Researcher: The design is a nanobody against an antibiotic biosynthesis monooxygenase from unclassified Gammaproteobacteria.

Target sequence: MTVVLEGYIRVPPNEIKTLRYKLQAHIEQTLDEESCLAFEVTQDDHDPGVFHVFEKFVDEEAFNAHQARIKVSEWGAVSKNVIRFYCKRREA

Starting nanobody: QVQLVESGGGSVQAGGSLRLSCAASGSTSSISVMGWFRQAPGKEREGVAALAISKDFTYYADSVKGRFTVSLDNAKNTVYLQMNSLKPEDTALYYCAAQDSDDDETIFDPDDAYWGQGTQVTVSA

Folding the sequences together gives this model.
Amino acid sequence: MTVVLEGYIRVPPNEIKTLRYKLQAHIEQTLDEESCLAFEVTQDDHDPGVFHVFEKFVDEEAFNAHQARIKVSEWGAVSKNVIRFYCKRREA
Amino acid sequence: QVQLVESGGGSVQAGGSLRLSCAASGSTSSISVMGWFRQAPGKEREGVAALAISKDFTYYADSVKGRFTVSLDNAKNTVYLQMNSLKPEDTALYYCAAQDSDDDETIFDPDDAYWGQGTQVTVSA
Repeated sequence: MTVVLEGYIRVPPNEIKTLRYKLQAHIEQTLDEESCLAFEVTQDDHDPGVFHVFEKFVDEEAFNAHQARIKVSEWGAVSKNVIRFYCKRREA
Repeated sequence: QVQLVESGGGSVQAGGSLRLSCAASGSTSSISVMGWFRQAPGKEREGVAALAISKDFTYYADSVKGRFTVSLDNAKNTVYLQMNSLKPEDTALYYCAAQDSDDDETIFDPDDAYWGQGTQVTVSA
């Protein structure tokens, strides 16, 4: 069963410029993972600090491995003040 | 340990409004995420809206953005769903859900949640 995350992140107003740059690198690194089926991030049309996130992984183990890698990654280190909220689901 | 009781469902014509309530009781001090799910006949349960309590952050499904608002009354341990501009496709059994999540992972996982019994919302054309 594939794992899907869908939700939002909120970046502090004073960090938006810097984190947009770092976020692009994070997206590219995540898409290089063979177990990542989708990783989409789109800035909200009305709130420049809000980014919509859609992620899809081949299975639960792939998702858990990705989460572990993020915790020790550059993105993990620089995004400590980002508020995250995702809904997780499983799809066949 | 945690009990969730939904109320406020009912029948309304398209374009109308309803406000759902979900009162939480029991061992609620560890609850950090509350949300709303819905299930229409013959369809899978889908997430509608959620709120990360300690982070004051909300999530909405694309189908309800701009029409629905989730909010919390901390004094009453009650989460609300204000539903405006209702459409017939919003007809469903609406469930409240709650779960723990740690600060590093604000991920609402329906397999680990406490669930209410649901309240019916019916929107007629």

How does it sit?

Modeller: Numbering each chain sequentially, binder CDR3 runs along a target strand, with T106 and F108 making backbone hydrogen bonds to target Y86 and K88. Binder D109 and D111 form salt bridges in the target's K88 and R90 patch. Binder V33 in CDR1 and A50, A52, F57 and Y59 in CDR2 gather around target F85. All structures and effects here come from a computed assessment of the interface, not from measurement. Each step mutates the reference, the best nanobody so far.

Researcher: Does V33→Y gain or lose predicted affinity?

Modeller: Neither; it is about unchanged. Valine rests against target F85, whereas tyrosine only grazes target C87, so the larger ring adds little packing. The reference stays.

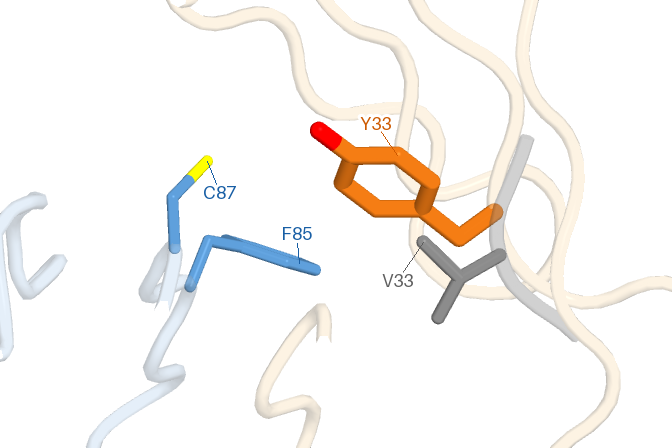
V33→Y near target F85 and C87, with the old side chain gray, the new one orange and target residues blue. Dashes in these pictures mark polar contacts in a single prediction; the discussion ignores those that don't recur across predictions.

Researcher: Is F108→R bad news for predicted binding?

Modeller: Yes, it's bad news. Phenylalanine lies against target C87 while its backbone bonds to target Y86 and K88. Arginine yields no reliable pose, perhaps because a charged group suits this packing site poorly.

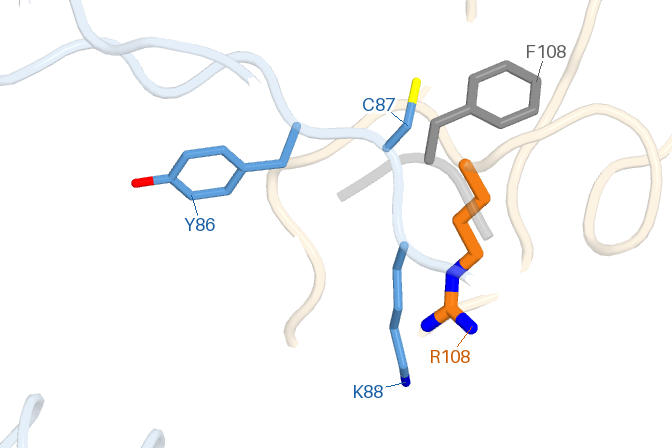
F108→R with target Y86, C87 and K88.

Researcher: Relative to the reference, is T106→K predicted to bind more tightly or more loosely?

Modeller: More loosely. Threonine touches target F85 and pairs its backbone with target Y86. With lysine the model cannot place the binder confidently; a long, charged chain may be a poor neighbour for that ring.

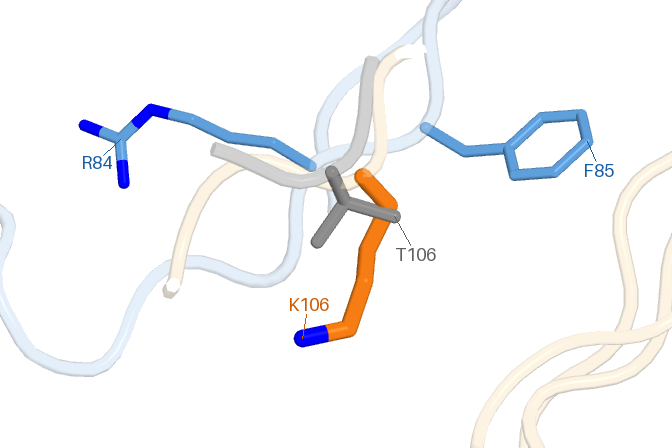
T106→K with target R84 and F85.

Researcher: Is F108→K worth pursuing for binding?

Modeller: No, it is predicted to bind worse. As with arginine, no dependable complex emerges, suggesting that a flexible cation cannot replace the ring against target C87.

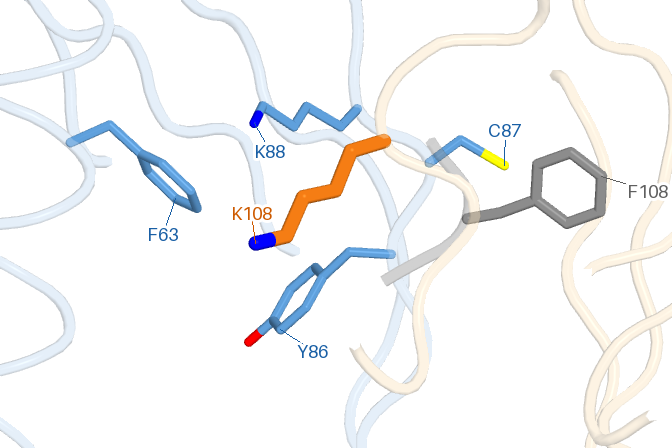
F108→K, laid onto the earlier design's pose, with target F63, Y86, C87 and K88.

Researcher: Does T106→I gain or lose affinity?

Modeller: It gains a great deal in the prediction and becomes the reference. Isoleucine keeps the contact with target F85 and the backbone bond to target Y86, and adds a backbone bond to target R84. Like threonine it branches at the beta carbon, which favors a strand shape, but its fully hydrophobic side chain probably suits F85 better.

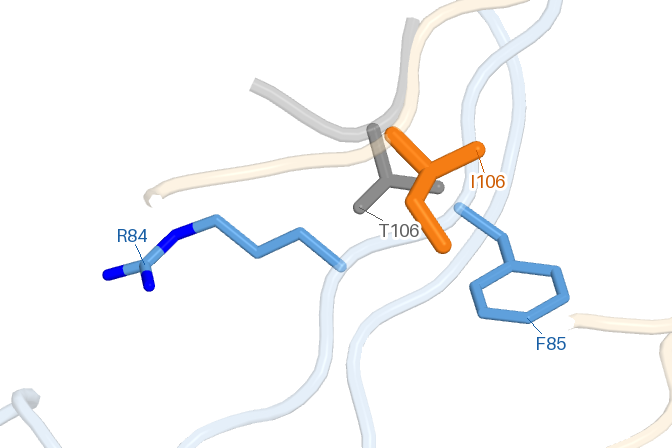
T106→I with target R84 and F85.

Researcher: Is A52→V/D104→W bad news?

Modeller: No, neither good nor bad in the prediction. Binder position 52 goes from packing against target F85 to skimming it. Aspartate 104 hardly reaches target R84, while tryptophan bonds to it through the backbone and lies against target I70, K71 and R84. Binder D102 also gains a salt bridge to target K71. The two mutations may offset each other or both matter little; neither is kept.

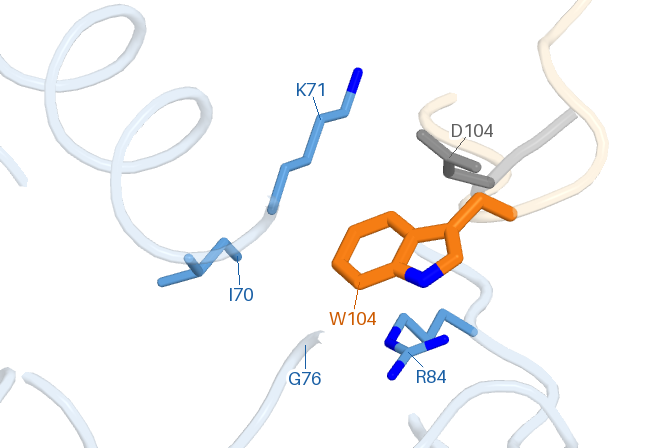
D104→W with target I70, K71, G76 and R84.

Researcher: Is D109→L tighter or looser than the reference?

Modeller: Much looser, as modelled, with no trustworthy pose. Aspartate forms salt bridges to target K88 and R90, which leucine cannot make. Those attractions apparently outweigh any repulsion from nearby target E60.

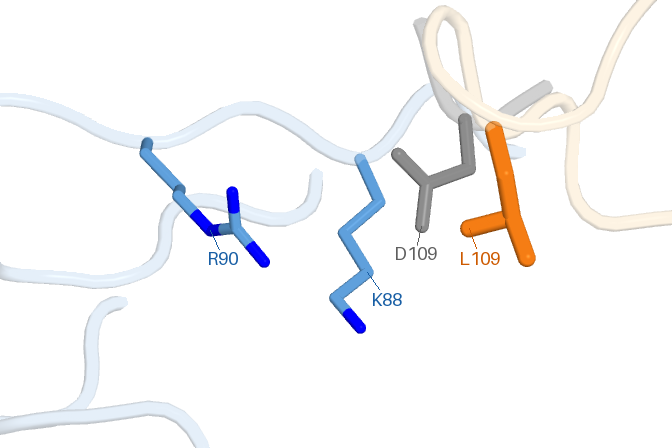
D109→L with target K88 and R90.

Researcher: Is K55→M/F108→Y worth pursuing?

Modeller: No, predicted binding is far worse. Methionine reaches target I83, where lysine has no stable contact, while binder F57 loses its hold on I83. Tyrosine keeps phenylalanine's backbone bonds and its packing with target C87. These modest shifts don't explain so large a drop, and neither mutation can be blamed alone.

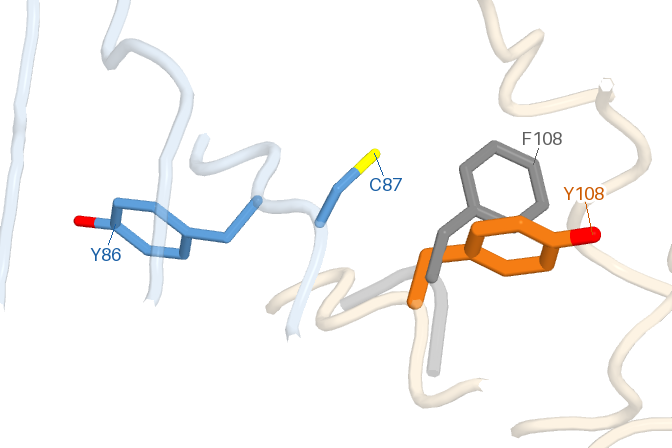
F108→Y with target Y86 and C87.

Researcher: Does I107→W gain or lose affinity?

Modeller: It loses heavily in the prediction. Isoleucine nestles against target Y86 and K88, but tryptophan leaves the pose unresolved. The indole may be too bulky to fit while the neighbouring backbone stays paired.

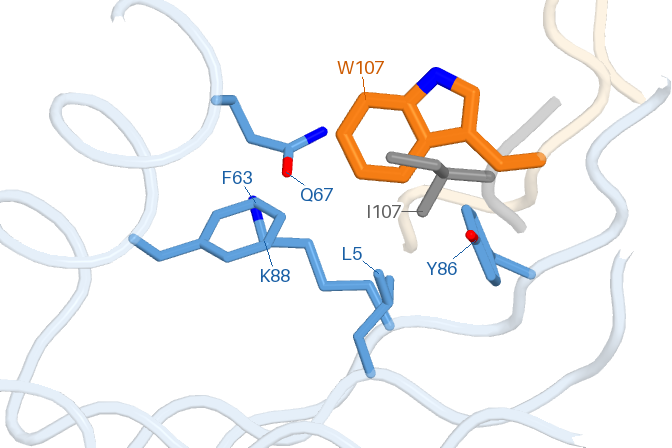
I107→W with target L5, F63, Q67, Y86 and K88.

Researcher: Is I106→L bad news?

Modeller: Yes, the prediction worsens. Leucine retains the contact with target F85 and the backbone bond to target Y86, but loses the bond to target R84. As the two residues are isomers, branching seems to matter alongside hydrophobicity.

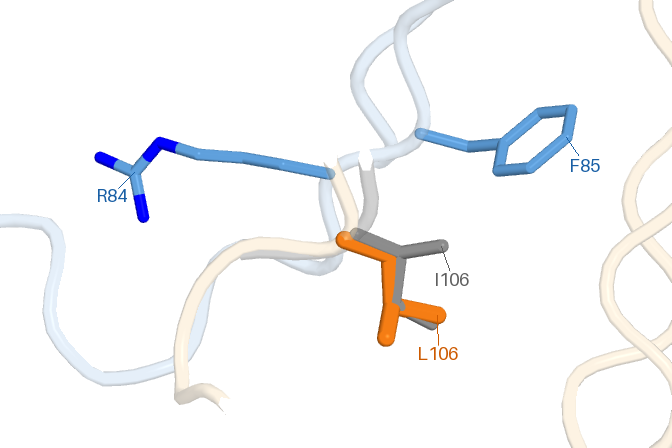
I106→L with target R84 and F85.

Researcher: Is I106→V/D109→Y tighter or looser?

Modeller: Far looser in the model, with no credible pose. Valine shortens the side chain facing target F85, and tyrosine removes the charge that pairs with target K88 and R90. The earlier leucine at 109 suggests that losing the charge could suffice, but valine's share is unknown.

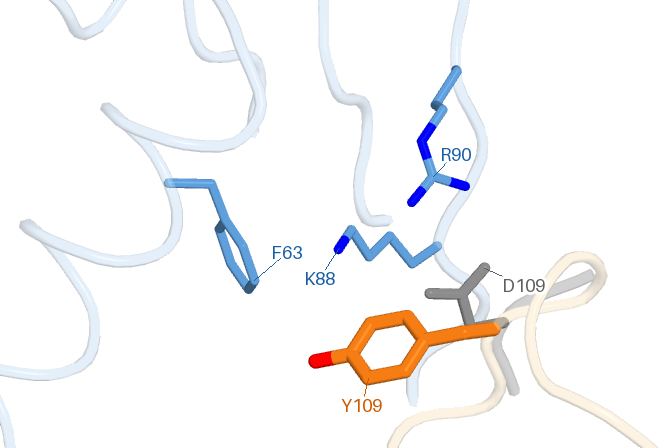
D109→Y with target F63, K88 and R90.

Researcher: Is I106→T/D112→Y worth pursuing?

Modeller: No, it is expected to bind worse. Threonine still meets target F85 and Y86 but gives up the backbone bond to target R84. Tyrosine 112 merely brushes target R90, where aspartate has no lasting contact. The decline fits the earlier preference for isoleucine, though tyrosine's effect isn't isolated.

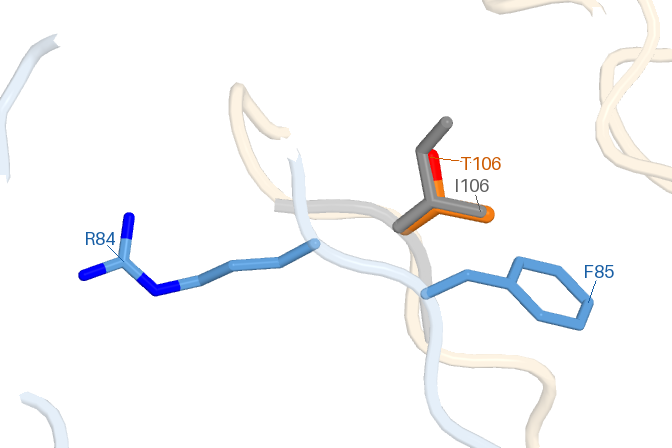
I106→T with target R84 and F85.

Researcher: Does L51→T/I106→Y gain or lose affinity?

Modeller: It loses predicted affinity. Threonine 51, in CDR2, drops leucine's faint contact with target F85. Tyrosine 106 keeps both backbone bonds and packs against target I83 as well as F85, while binder F108 shifts from target C87 to F85. Either mutation could be responsible, but keeping those bonds evidently doesn't guarantee a good prediction.

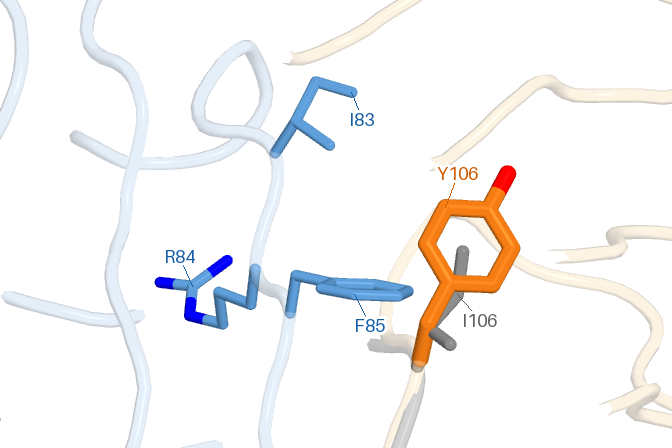
I106→Y with target I83, R84 and F85.

Researcher: Is Y59→H/D100→E bad news?

Modeller: No, it's good news in the prediction, and the pair enters the reference. Tyrosine 59 lies against target G7, Y8 and F85; histidine instead meets target E6, F85 and C87. Position 100, in CDR3, has no persistent target contact either way, and binder E105 loses a hydrogen bond to target Q67. A smaller polar ring may suit the acidic E6, but the credit belongs to the pair.

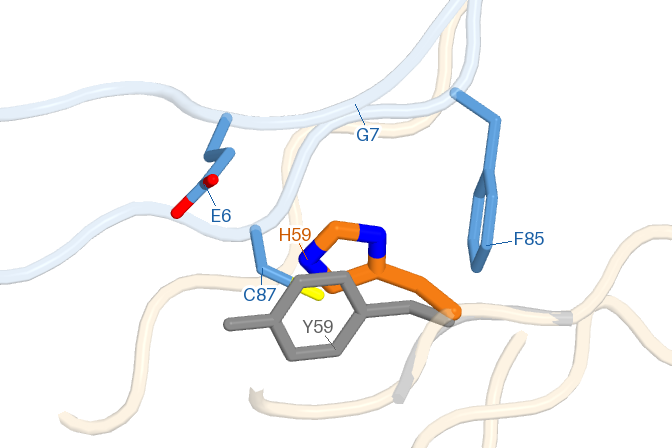
Y59→H, with the old binder laid onto the new pose, near target E6, G7, F85 and C87.

Researcher: Is D56→G tighter or looser than that reference?

Modeller: Much tighter, as predicted, and it becomes the new reference. Neither residue at this CDR2 position holds a target contact, although binder I107 picks up packing with target Y86. That hardly accounts for the size of the gain. Glycine may let the loop turn more easily, or removing the charge may help.

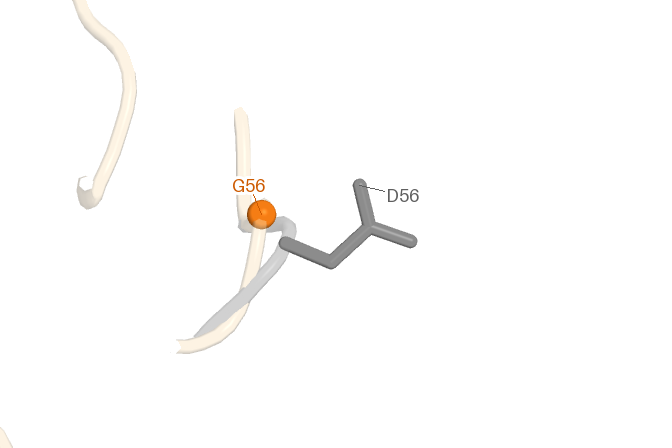
D56→G, with no target residue close enough to be drawn.

Researcher: Is A50→Y/F108→P worth pursuing?

Modeller: No, modelled binding is far worse, and no convincing pose remains. Alanine 50 lightly touches target F85 and C87, where tyrosine might crowd the interface. Proline removes the ring against C87 and lacks the backbone NH used in strand pairing. Either could be enough.

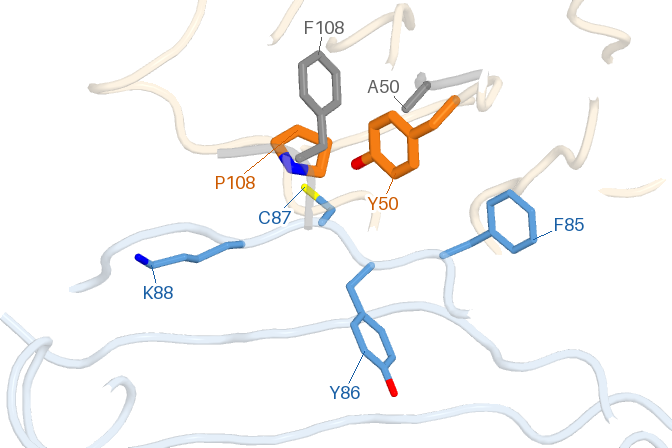
A50→Y/F108→P with target F85, Y86, C87 and K88.

Researcher: Does D104→T gain or lose affinity?

Modeller: Neither; predicted affinity is about the same, so the reference stands. Both residues bond backbone to backbone with target R84, which probably explains why the side chain matters little.

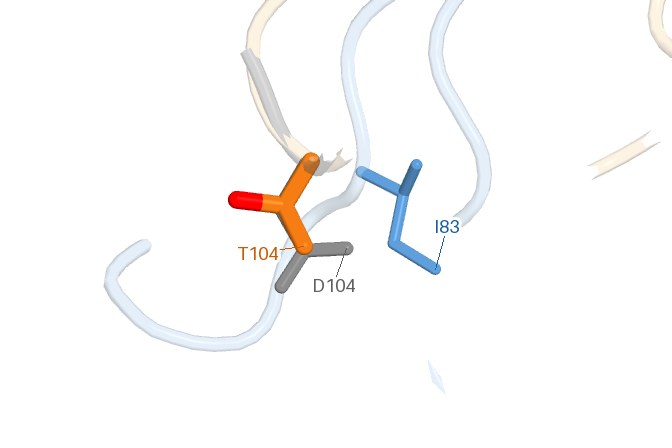
D104→T near target I83.

Researcher: Is F108→I bad news?

Modeller: Yes, very bad in the prediction. Isoleucine keeps the backbone bonds to target Y86 and K88 and packs against target F85 as well as C87. But CDR2 contacts rearrange: binder F57 loses target Y8 and F85, H59 trades target E6 for G7, and A50 settles against F85. Phenylalanine's shape may help hold the two loops in register, which hydrophobicity alone apparently cannot do.

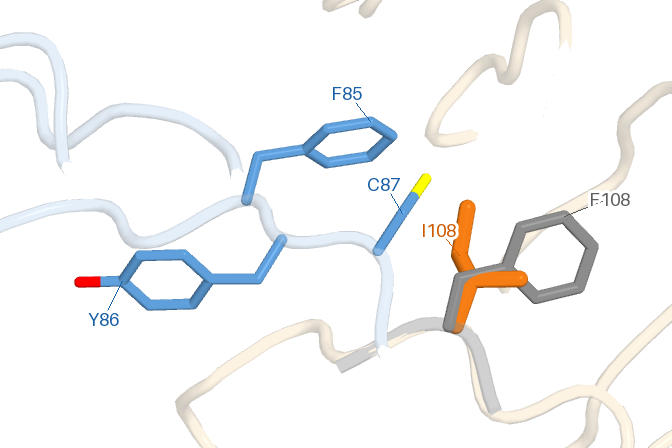
F108→I with target F85, Y86 and C87.

Researcher: Is I106→R/I107→K tighter or looser?

Modeller: Far looser in the prediction, without a reliable pose. In the reference, I106 rests on target F85 and I107 on target L5, Y86 and K88. The pair puts positive charges into these largely hydrophobic contacts, near target R84 and K88. Poor packing and repulsion are both plausible, and the two mutations' effects can't be separated.

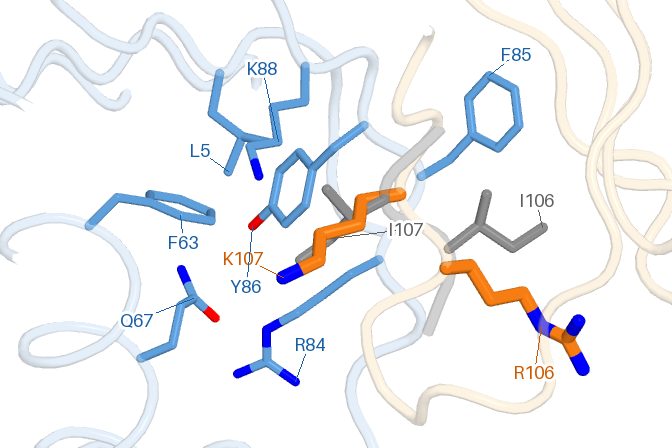
I106→R/I107→K with target L5, F63, Q67, R84, F85, Y86 and K88.

Researcher: Which design is best overall?

Modeller: The one carrying D56→G/Y59→H/D100→E/T106→I. It has a confidently modelled interface and is predicted to bind far better than the start.

Final nanobody: QVQLVESGGGSVQAGGSLRLSCAASGSTSSISVMGWFRQAPGKEREGVAALAISKGFTHYADSVKGRFTVSLDNAKNTVYLQMNSLKPEDTALYYCAAQESDDDEIIFDPDDAYWGQGTQVTVSA

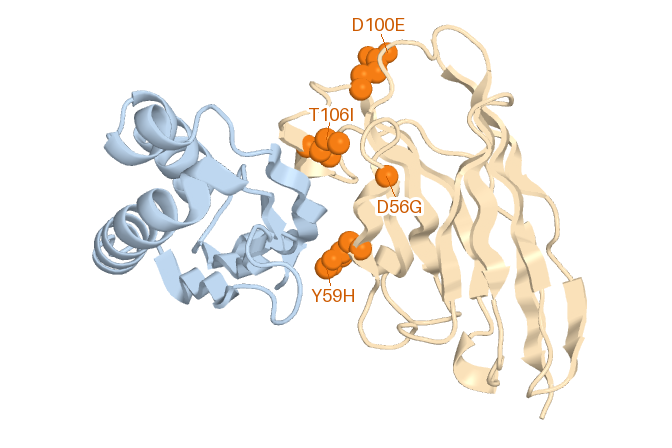
The whole final complex, with the target pale blue, the binder pale orange and side chains that differ from the start as orange spheres.

Researcher: What does this target want from a binder?

Modeller: The predictions favor a CDR3 that pairs its backbone with target R84, Y86 and K88 through binder positions 104, 106 and 108. They prefer hydrophobic, beta-branched isoleucine at 106 against target F85, isoleucine over tryptophan at 107 against target L5, Y86 and K88, and phenylalanine at 108 against target C87. Aspartate at 109 is favored for target K88 and R90; binder D111 also pairs with R90, though it is never varied.

In CDR2, the best model has F57 across target Y8, R10, I83 and F85, glycine at 56, and histidine at 59, supported only together with glutamate at 100. Positions 33 and 104 tolerate the substitutions tried without a predicted gain. The predictions argue against positive charges at 106 to 108, extra bulk at 107, replacing the ring at 108, and losing the acid at 109.